# A minibinder at the strand edge of a YgiT-type zinc finger protein

The binder covers an exposed β-strand edge, an acidic loop and a neighbouring helix on its target, a YgiT-type zinc finger protein from the Terrabacteria group.

Target sequence: MQRRNARQTMYDDCSFCGGRVQERLIPKVCWWGEQIVAIVDDVPTGVCDQCGEKYYKAQVLKEIEELLAQRDTRKTVCVPLAQYTPA

Starting minibinder, 84 residues: NHYSKIKRLEVNVTLEGRLYAVLEAEEADEEVARVVAEALRRNGARRVSVRPKRNVYVISYIHEGRLTILELFPNGDIIVKEPR

Predicted structure:
């Protein structure tokens, strides 16, 4: 049985800016190469309160991969798709 | 290698291609951090380094051109920094 008394939460200070990293449930956009292939909602994510850098527990990343490997009908969302056109 | 502290060590790749490790251990020290680093190296990580930072071990490496930083906590938790 391990005490957590000297351990901060499961995140250290932000390695980019030194700000505090706090866990939030936010969407994660998943890419395969240059294509967006999924959005996983409510992902536990450490977010730096100063710069917004994101940190993930390794176990959460593994769970996302297992979730996305399931071959079933999933909910979809509709978002605008715009094509960049040069001026 | 027979480290009774490690119950399970896996090296995975995210859908996006990022190499990372998942560890189940009751206690993680520098020796455990080096075992994790070697497992990453065996799975294609290059320039793998392990260094202490306050109460964690920072493991950094390059895999397929991507820099990844893991923070290994004494309780075995691993945090993966995803670049913006």
């Amino acid at each position: 049985m391990q005490r957590r008394n000297a351990r901060q939460t499961m995140y250290d200070d932000c390695s980019f800016c030194g700000g505090r990293v706090q866990e939030r449930l936010i969407p994660k956009v998943c890419w395969w190469g240059e294509q967006i292939v999924a959005i996983v909602d409510d992902v536990p994510t450490g977010v730096c309160d100063q710069c917004g850098e994101k940190y993930y527990k390794a176990q959460v990343l593994k769970e996302i991969e297992e979730l996305l490997a399931q071959r079933d009908t999933r909910k979809t969302v509709c978002v605008p798709l715009a094509q960049y056109t040069p001026a | 290698n027979h480290y009774s502290k490690i119950k399970r060590l896996e090296v995975n790749v995210t859908l996006e291609g990022r190499l990372y490790a998942v560890l189940e251990a009751e206690e993680a020290d520098e020796e455990v951090a080096r075992v994790v680093a070697e497992a990453l190296r065996r799975n294609g990580a290059r320039r793998v380094s392990v260094r202490p930072k306050r109460n964690v071990y920072v493991i950094s490496y390059i895999h397929e051109g991507r820099l990844t930083i893991l923070e290994l906590f004494p309780n075995g938790d691993i945090i993966v920094k995803e670049p913006r």

The binder's sixth strand pairs with the target backbone at Y56 and A58. On one side, binder F73 rests against target M10, Y11 and D12; on the other, binder Y20 and V22 meet the target helix bearing A58, L61 and K62. All structures and outcomes here are model predictions, and experiments might show otherwise. Each variant is made from the current lead, initially the starting design.

## 1. R8→A and R84→G

The variant with R8→A and R84→G is predicted to bind about as well as the current lead. Alanine removes a positive charge from the first strand, close to target K62. At the C-terminus, glycine trades a salt bridge with target E53 for a backbone hydrogen bond. The effects may cancel or both be small, and neither substitution is kept.

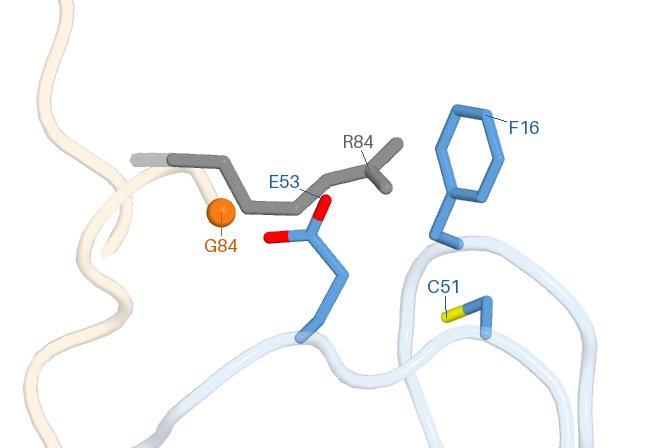
R84→G near target F16, C51 and E53, with the old side chain gray, the new residue orange and target residues blue. Dashes in these pictures mark polar contacts in a single prediction; the description keeps to bonds found in a majority of the models.

## 2. E26→K

E26→K has no appreciable effect on modelled binding. Neither residue makes a lasting target contact from this loop position, which probably explains why the charge can be reversed. The lead retains E26.

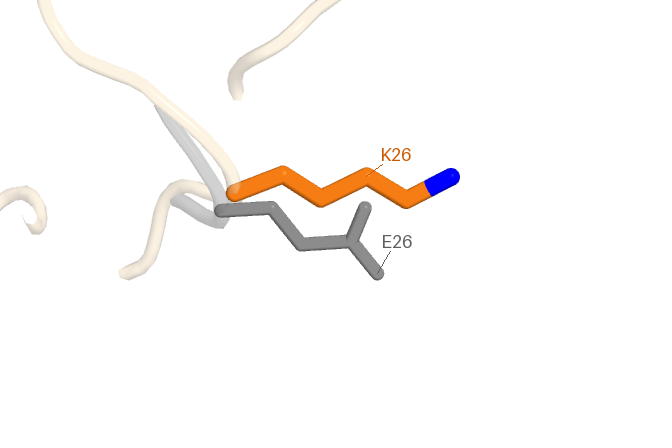
E26→K, with no target residue near enough to be drawn.

## 3. K81→E

K81→E is predicted to strongly disfavor complex formation and is dropped. The lysine, on the sixth strand, lies against target Y55. The variant cannot be placed reliably on the target, so its contacts are unknown, although repulsion between glutamate and nearby target E53 is a plausible cause.

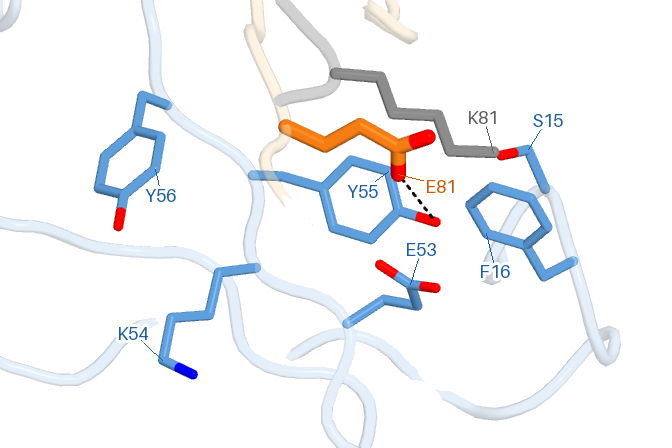
K81→E beside target F16, E53 and Y55.

## 4. R54→K and E71→R

With R54→K and E71→R, the binder falls far short of the current lead in the prediction. In the lead, loop residue R54 forms salt bridges with target D12 and D13, while E71, on the fifth strand, puts a like charge near D12. Arginine at 71 would seem complementary, yet no dependable binding arrangement emerges to explain the loss. Both substitutions are discarded.

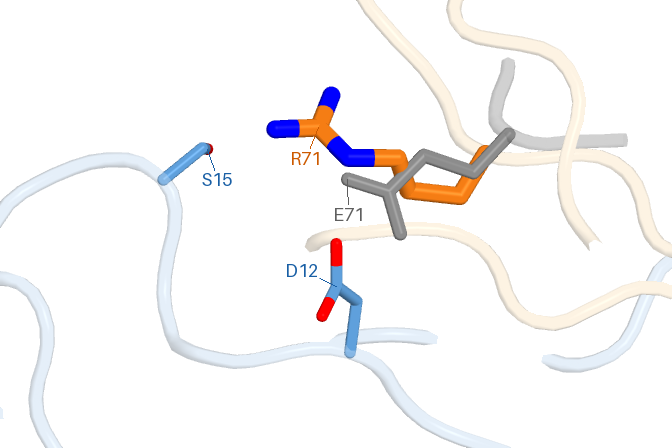
E71→R near target D12 and S15, with the variant laid onto the earlier design's pose.

## 5. D77→F and I79→V

With D77→F and I79→V, both on the sixth strand, computed affinity stays about where it was. Phenylalanine reaches target M10, whereas aspartate had no steady partner. Valine keeps target Y55 and K57 but loses Y11 and Y56. The salt bridges of binder R54 also disappear, suggesting that they are dispensable. The lead is unchanged.

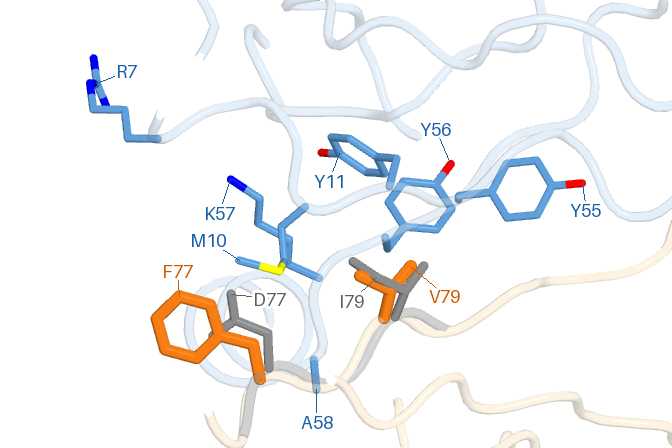
D77→F and I79→V among target M10, Y11, Y55, Y56 and K57.

## 6. E71→K and E82→F

According to the prediction, the variant with E71→K and E82→F binds better than the current lead, and it takes over that role. Lysine turns the repulsion with target D12 into a salt bridge and hydrogen-bonds to target S15 and the D13 backbone.

Just past the sixth strand, position 82 gives up a salt bridge with target K28 and a backbone hydrogen bond with target K54. Its new ring lies against target Y56 and L61. Both charge matching and nonpolar packing may contribute, but their shares cannot be separated.

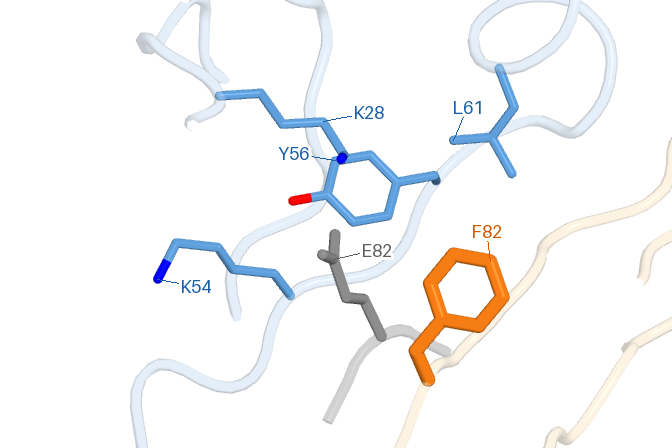
E82→F with target K28, K54, Y56 and L61.

## 7. I69→L and I79→V

Set against the current lead, the variant with I69→L and I79→V is judged better in predicted binding, and both substitutions are carried forward. Leucine on the fifth strand grazes target S15, where isoleucine made no stable contact. Valine stays against target Y11, Y55 and K57 but leaves Y56, and binder V56 now meets target D12. These modest shifts do not clearly explain the gain, and I79→V brought none when paired with D77→F.

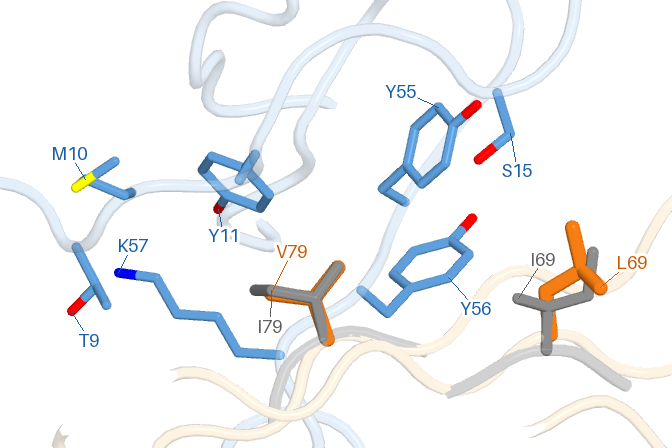
I69→L and I79→V near target Y11, S15, Y55 and K57.

## 8. K71→Y and F73→S

Together, K71→Y and F73→S weaken predicted binding, so neither is adopted. Tyrosine keeps a hydrogen bond to target S15 and reaches Y55, but forfeits the bonds to D12 and D13. Serine, also on the fifth strand, loses the ring's hold on target M10, Y11 and D12. Either loss could account for the result.

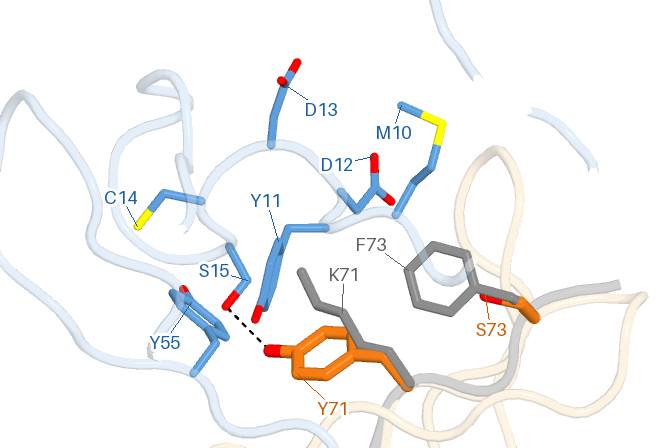
K71→Y and F73→S facing target M10, Y11, D12, S15 and Y55.

## 9. A21→G and V56→M

A21→G with V56→M is expected to leave complex formation essentially unaffected. Position 21, on the second strand, only brushes target A58 before and after. Methionine in the binder loop touches target D12 as valine does, apparently gaining nothing from its length. The lead stands.

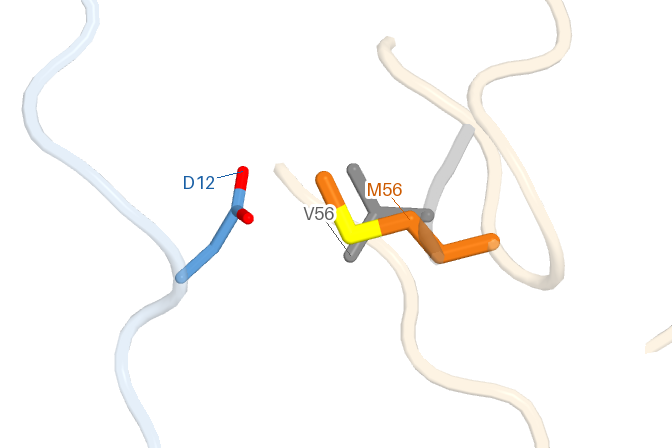
V56→M beside target D12.

## 10. R8→K and D77→E

The binder carrying R8→K and D77→E performs like the current lead in the model and is not retained. Lysine preserves the like charge near target K62. The longer glutamate reaches target M10, but a charged side chain probably earns little from touching methionine.

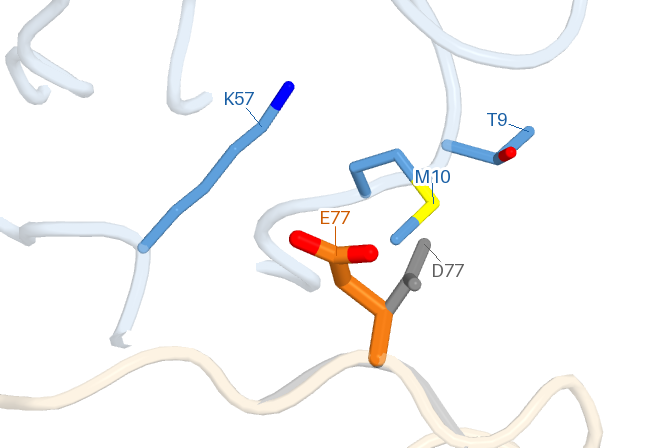
D77→E near target T9, M10 and K57.

## 11. F73→W

With F73→W, the predicted affinity of the binder for the target falls. Tryptophan keeps the contacts with target M10, Y11 and D12 and adds T9, while binder V56 loses touch with D12. The larger ring may disturb the surrounding fit even as it covers more surface. Phenylalanine stays.

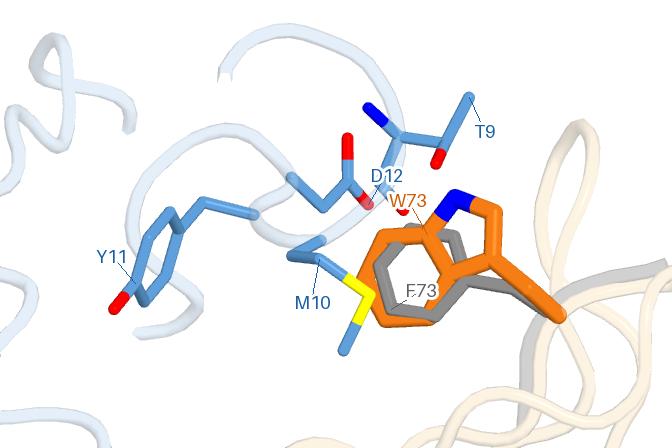
F73→W against target T9, M10, Y11 and D12.

## 12. Y20→S and K71→F

The model has the variant with Y20→S and K71→F binding far worse than the current lead, and it is set aside. Binder Y20, on the second strand, covers target A58 and L61 and hydrogen-bonds to the K62 backbone; serine merely skims A58 and L61. Phenylalanine at 71 lies against target S15 and Y55 but cannot replace the lysine's polar bonds. Loosening both flanks at once may explain the size of the loss.

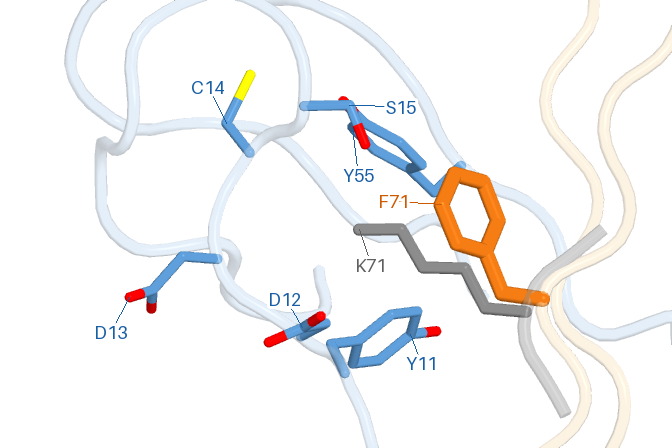
K71→F with target D12, D13, S15 and Y55.

## 13. R8→Q and E16→A

Compared with the current lead, the variant with R8→Q and E16→A has roughly equivalent computed binding. Glutamine removes the like charge near target K62. Alanine, in a binder loop, loses a salt bridge with target K28 and packing against C30 and W31, though its backbone hydrogen-bonds to W31. The glutamate may contribute little, or relief at position 8 may offset its loss. Neither substitution is kept.

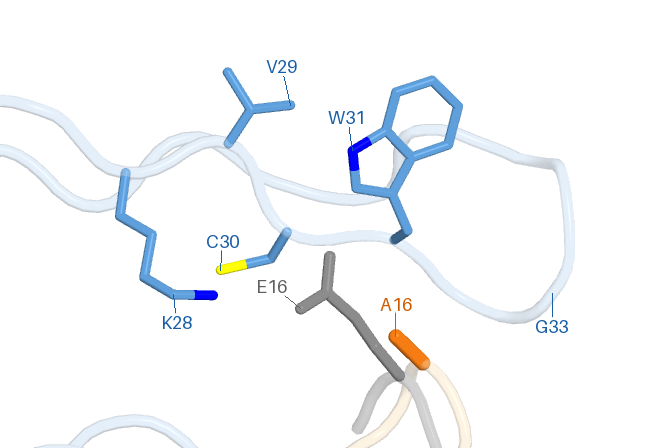
E16→A beside target K28, C30 and W31.

## 14. D77→E

D77→E alone has no evident effect on predicted binding. Aspartate has no persistent target contact, and glutamate makes only glancing ones with target M10 and K57. As the earlier paired substitutions suggest, this position seems peripheral. The lead keeps D77.

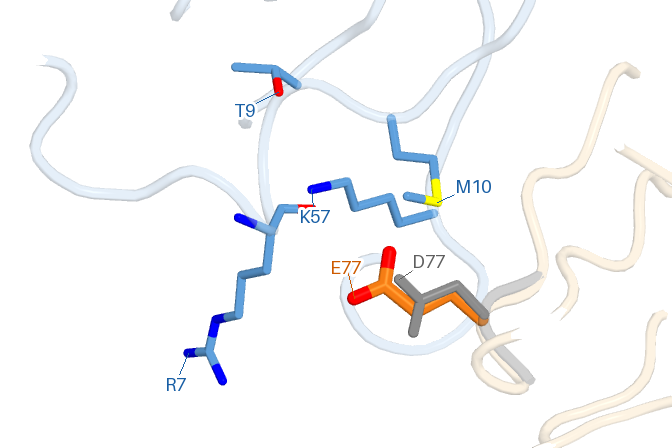
D77→E with target R7, T9, M10 and K57.

## 15. L15→T

L15→T is predicted to favor complex formation, and the variant becomes the current lead. Leucine in this loop rests against target V37 while its backbone hydrogen-bonds to target E65. Threonine gives up the V37 contact, keeps the backbone bond and adds a side-chain hydrogen bond to E65. A small hydroxyl donor probably suits this helix carboxylate better than a hydrocarbon does.

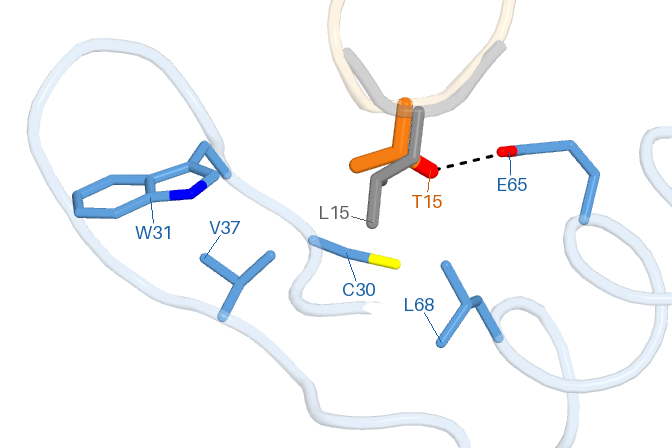
L15→T near target W31, V37, E65 and L68.

## 16. F73→S

Assessed with F73→S alone, the binder underperforms the current lead in predicted binding, and F73 is retained. Serine sustains none of the ring's contacts with target M10, Y11 and D12, and binder R84 loses its salt bridge with target E53. This isolates one substitution from variant 8 and suggests that the missing ring contributes to that decline too.

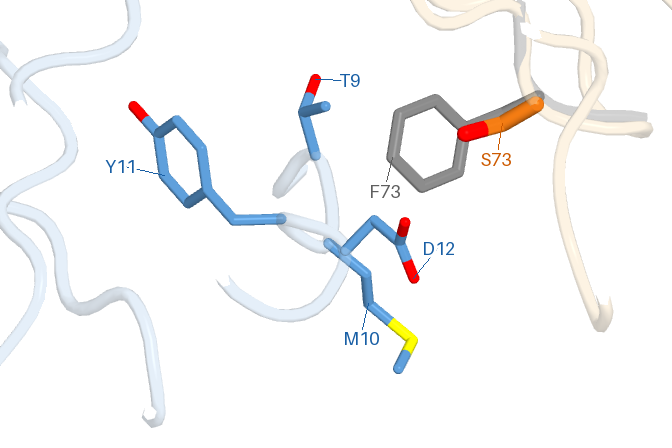
F73→S opposite target M10, Y11 and D12.

## 17. A21→R

With A21→R, modelled affinity falls sharply, and the variant is rejected. Arginine, like alanine, scarcely touches target A58, so direct contact does not explain the loss. Elsewhere, binder T15 loses its hydrogen bonds to target E65, which bonds to binder T14 and Y20 instead, and the salt bridge from binder R84 to target E53 breaks. The bulky side chain may change how the binder sits on the helix.

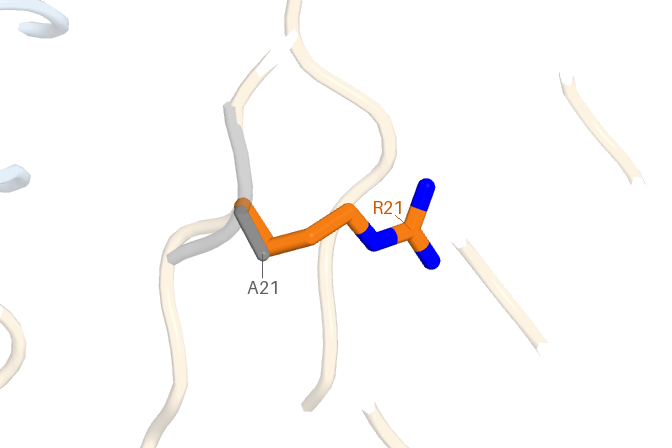
A21→R, with no target residue close enough to appear.

## 18. V79→W and K81→Q

According to the prediction, the variant with V79→W and K81→Q binds far worse than the current lead and does not replace it. Tryptophan touches target Y11 and K57 but loses Y55. The lead's K81 lies against target F16, E53 and Y55 and forms a salt bridge with E53; glutamine keeps only Y55, adding a hydrogen bond to it. Binder F73 also parts from target Y11 and D12. Crowding and the lost charge are both plausible causes.

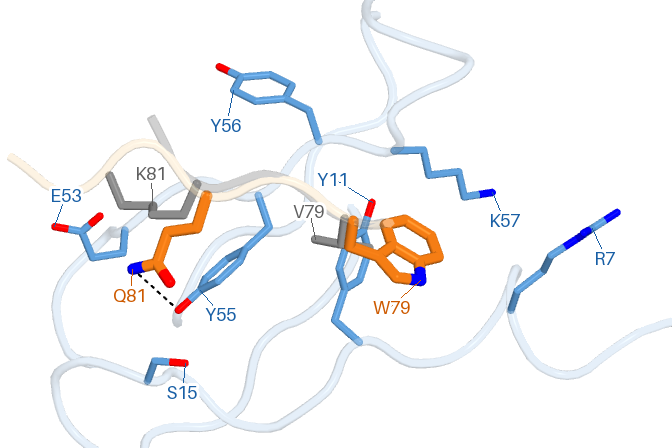
V79→W and K81→Q among target Y11, E53, Y55 and K57.

## The final design and what the target favors

The best design carries L15→T, I69→L, E71→K, I79→V and E82→F, and is predicted to bind far better than the starting design.

Final sequence: NHYSKIKRLEVNVTTEGRLYAVLEAEEADEEVARVVAEALRRNGARRVSVRPKRNVYVISYIHEGRLTLLKLFPNGDIVVKFPR

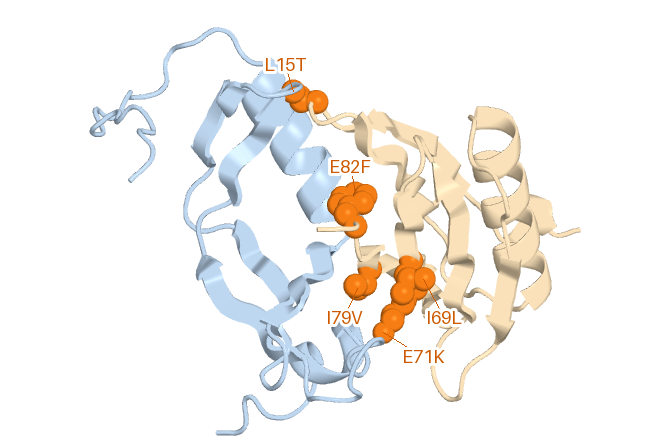
The whole final complex, with the target pale blue, the binder pale orange and side chains that differ from the start as orange spheres.

The predictions favor an interface built on the binder's sixth strand, with I78 and V80 bonded to the target backbone, a compact aliphatic residue at 79 and lysine at 81 beside target E53 and Y55. Toward the acidic loop, they favor phenylalanine at binder position 73 over both serine and tryptophan, and lysine at 71 facing target D12. The support for K71, like that for L69, V79 and F82, comes only from paired substitutions.

Against the target helix, the favored binder has tyrosine at 20, phenylalanine at 82, a small residue at 21 and threonine at 15 to hydrogen-bond with target E65. Binder positions 8, 16, 26, 56 and 77 appear tolerant of the substitutions tried. The predictions argue against an acid at 81, arginine at 21, and combinations that put bulk at 79 while neutralizing 81 or remove both Y20 and K71. They also disfavor arginine at 71 together with lysine at 54, so positive charge near the acidic loop is not sufficient by itself.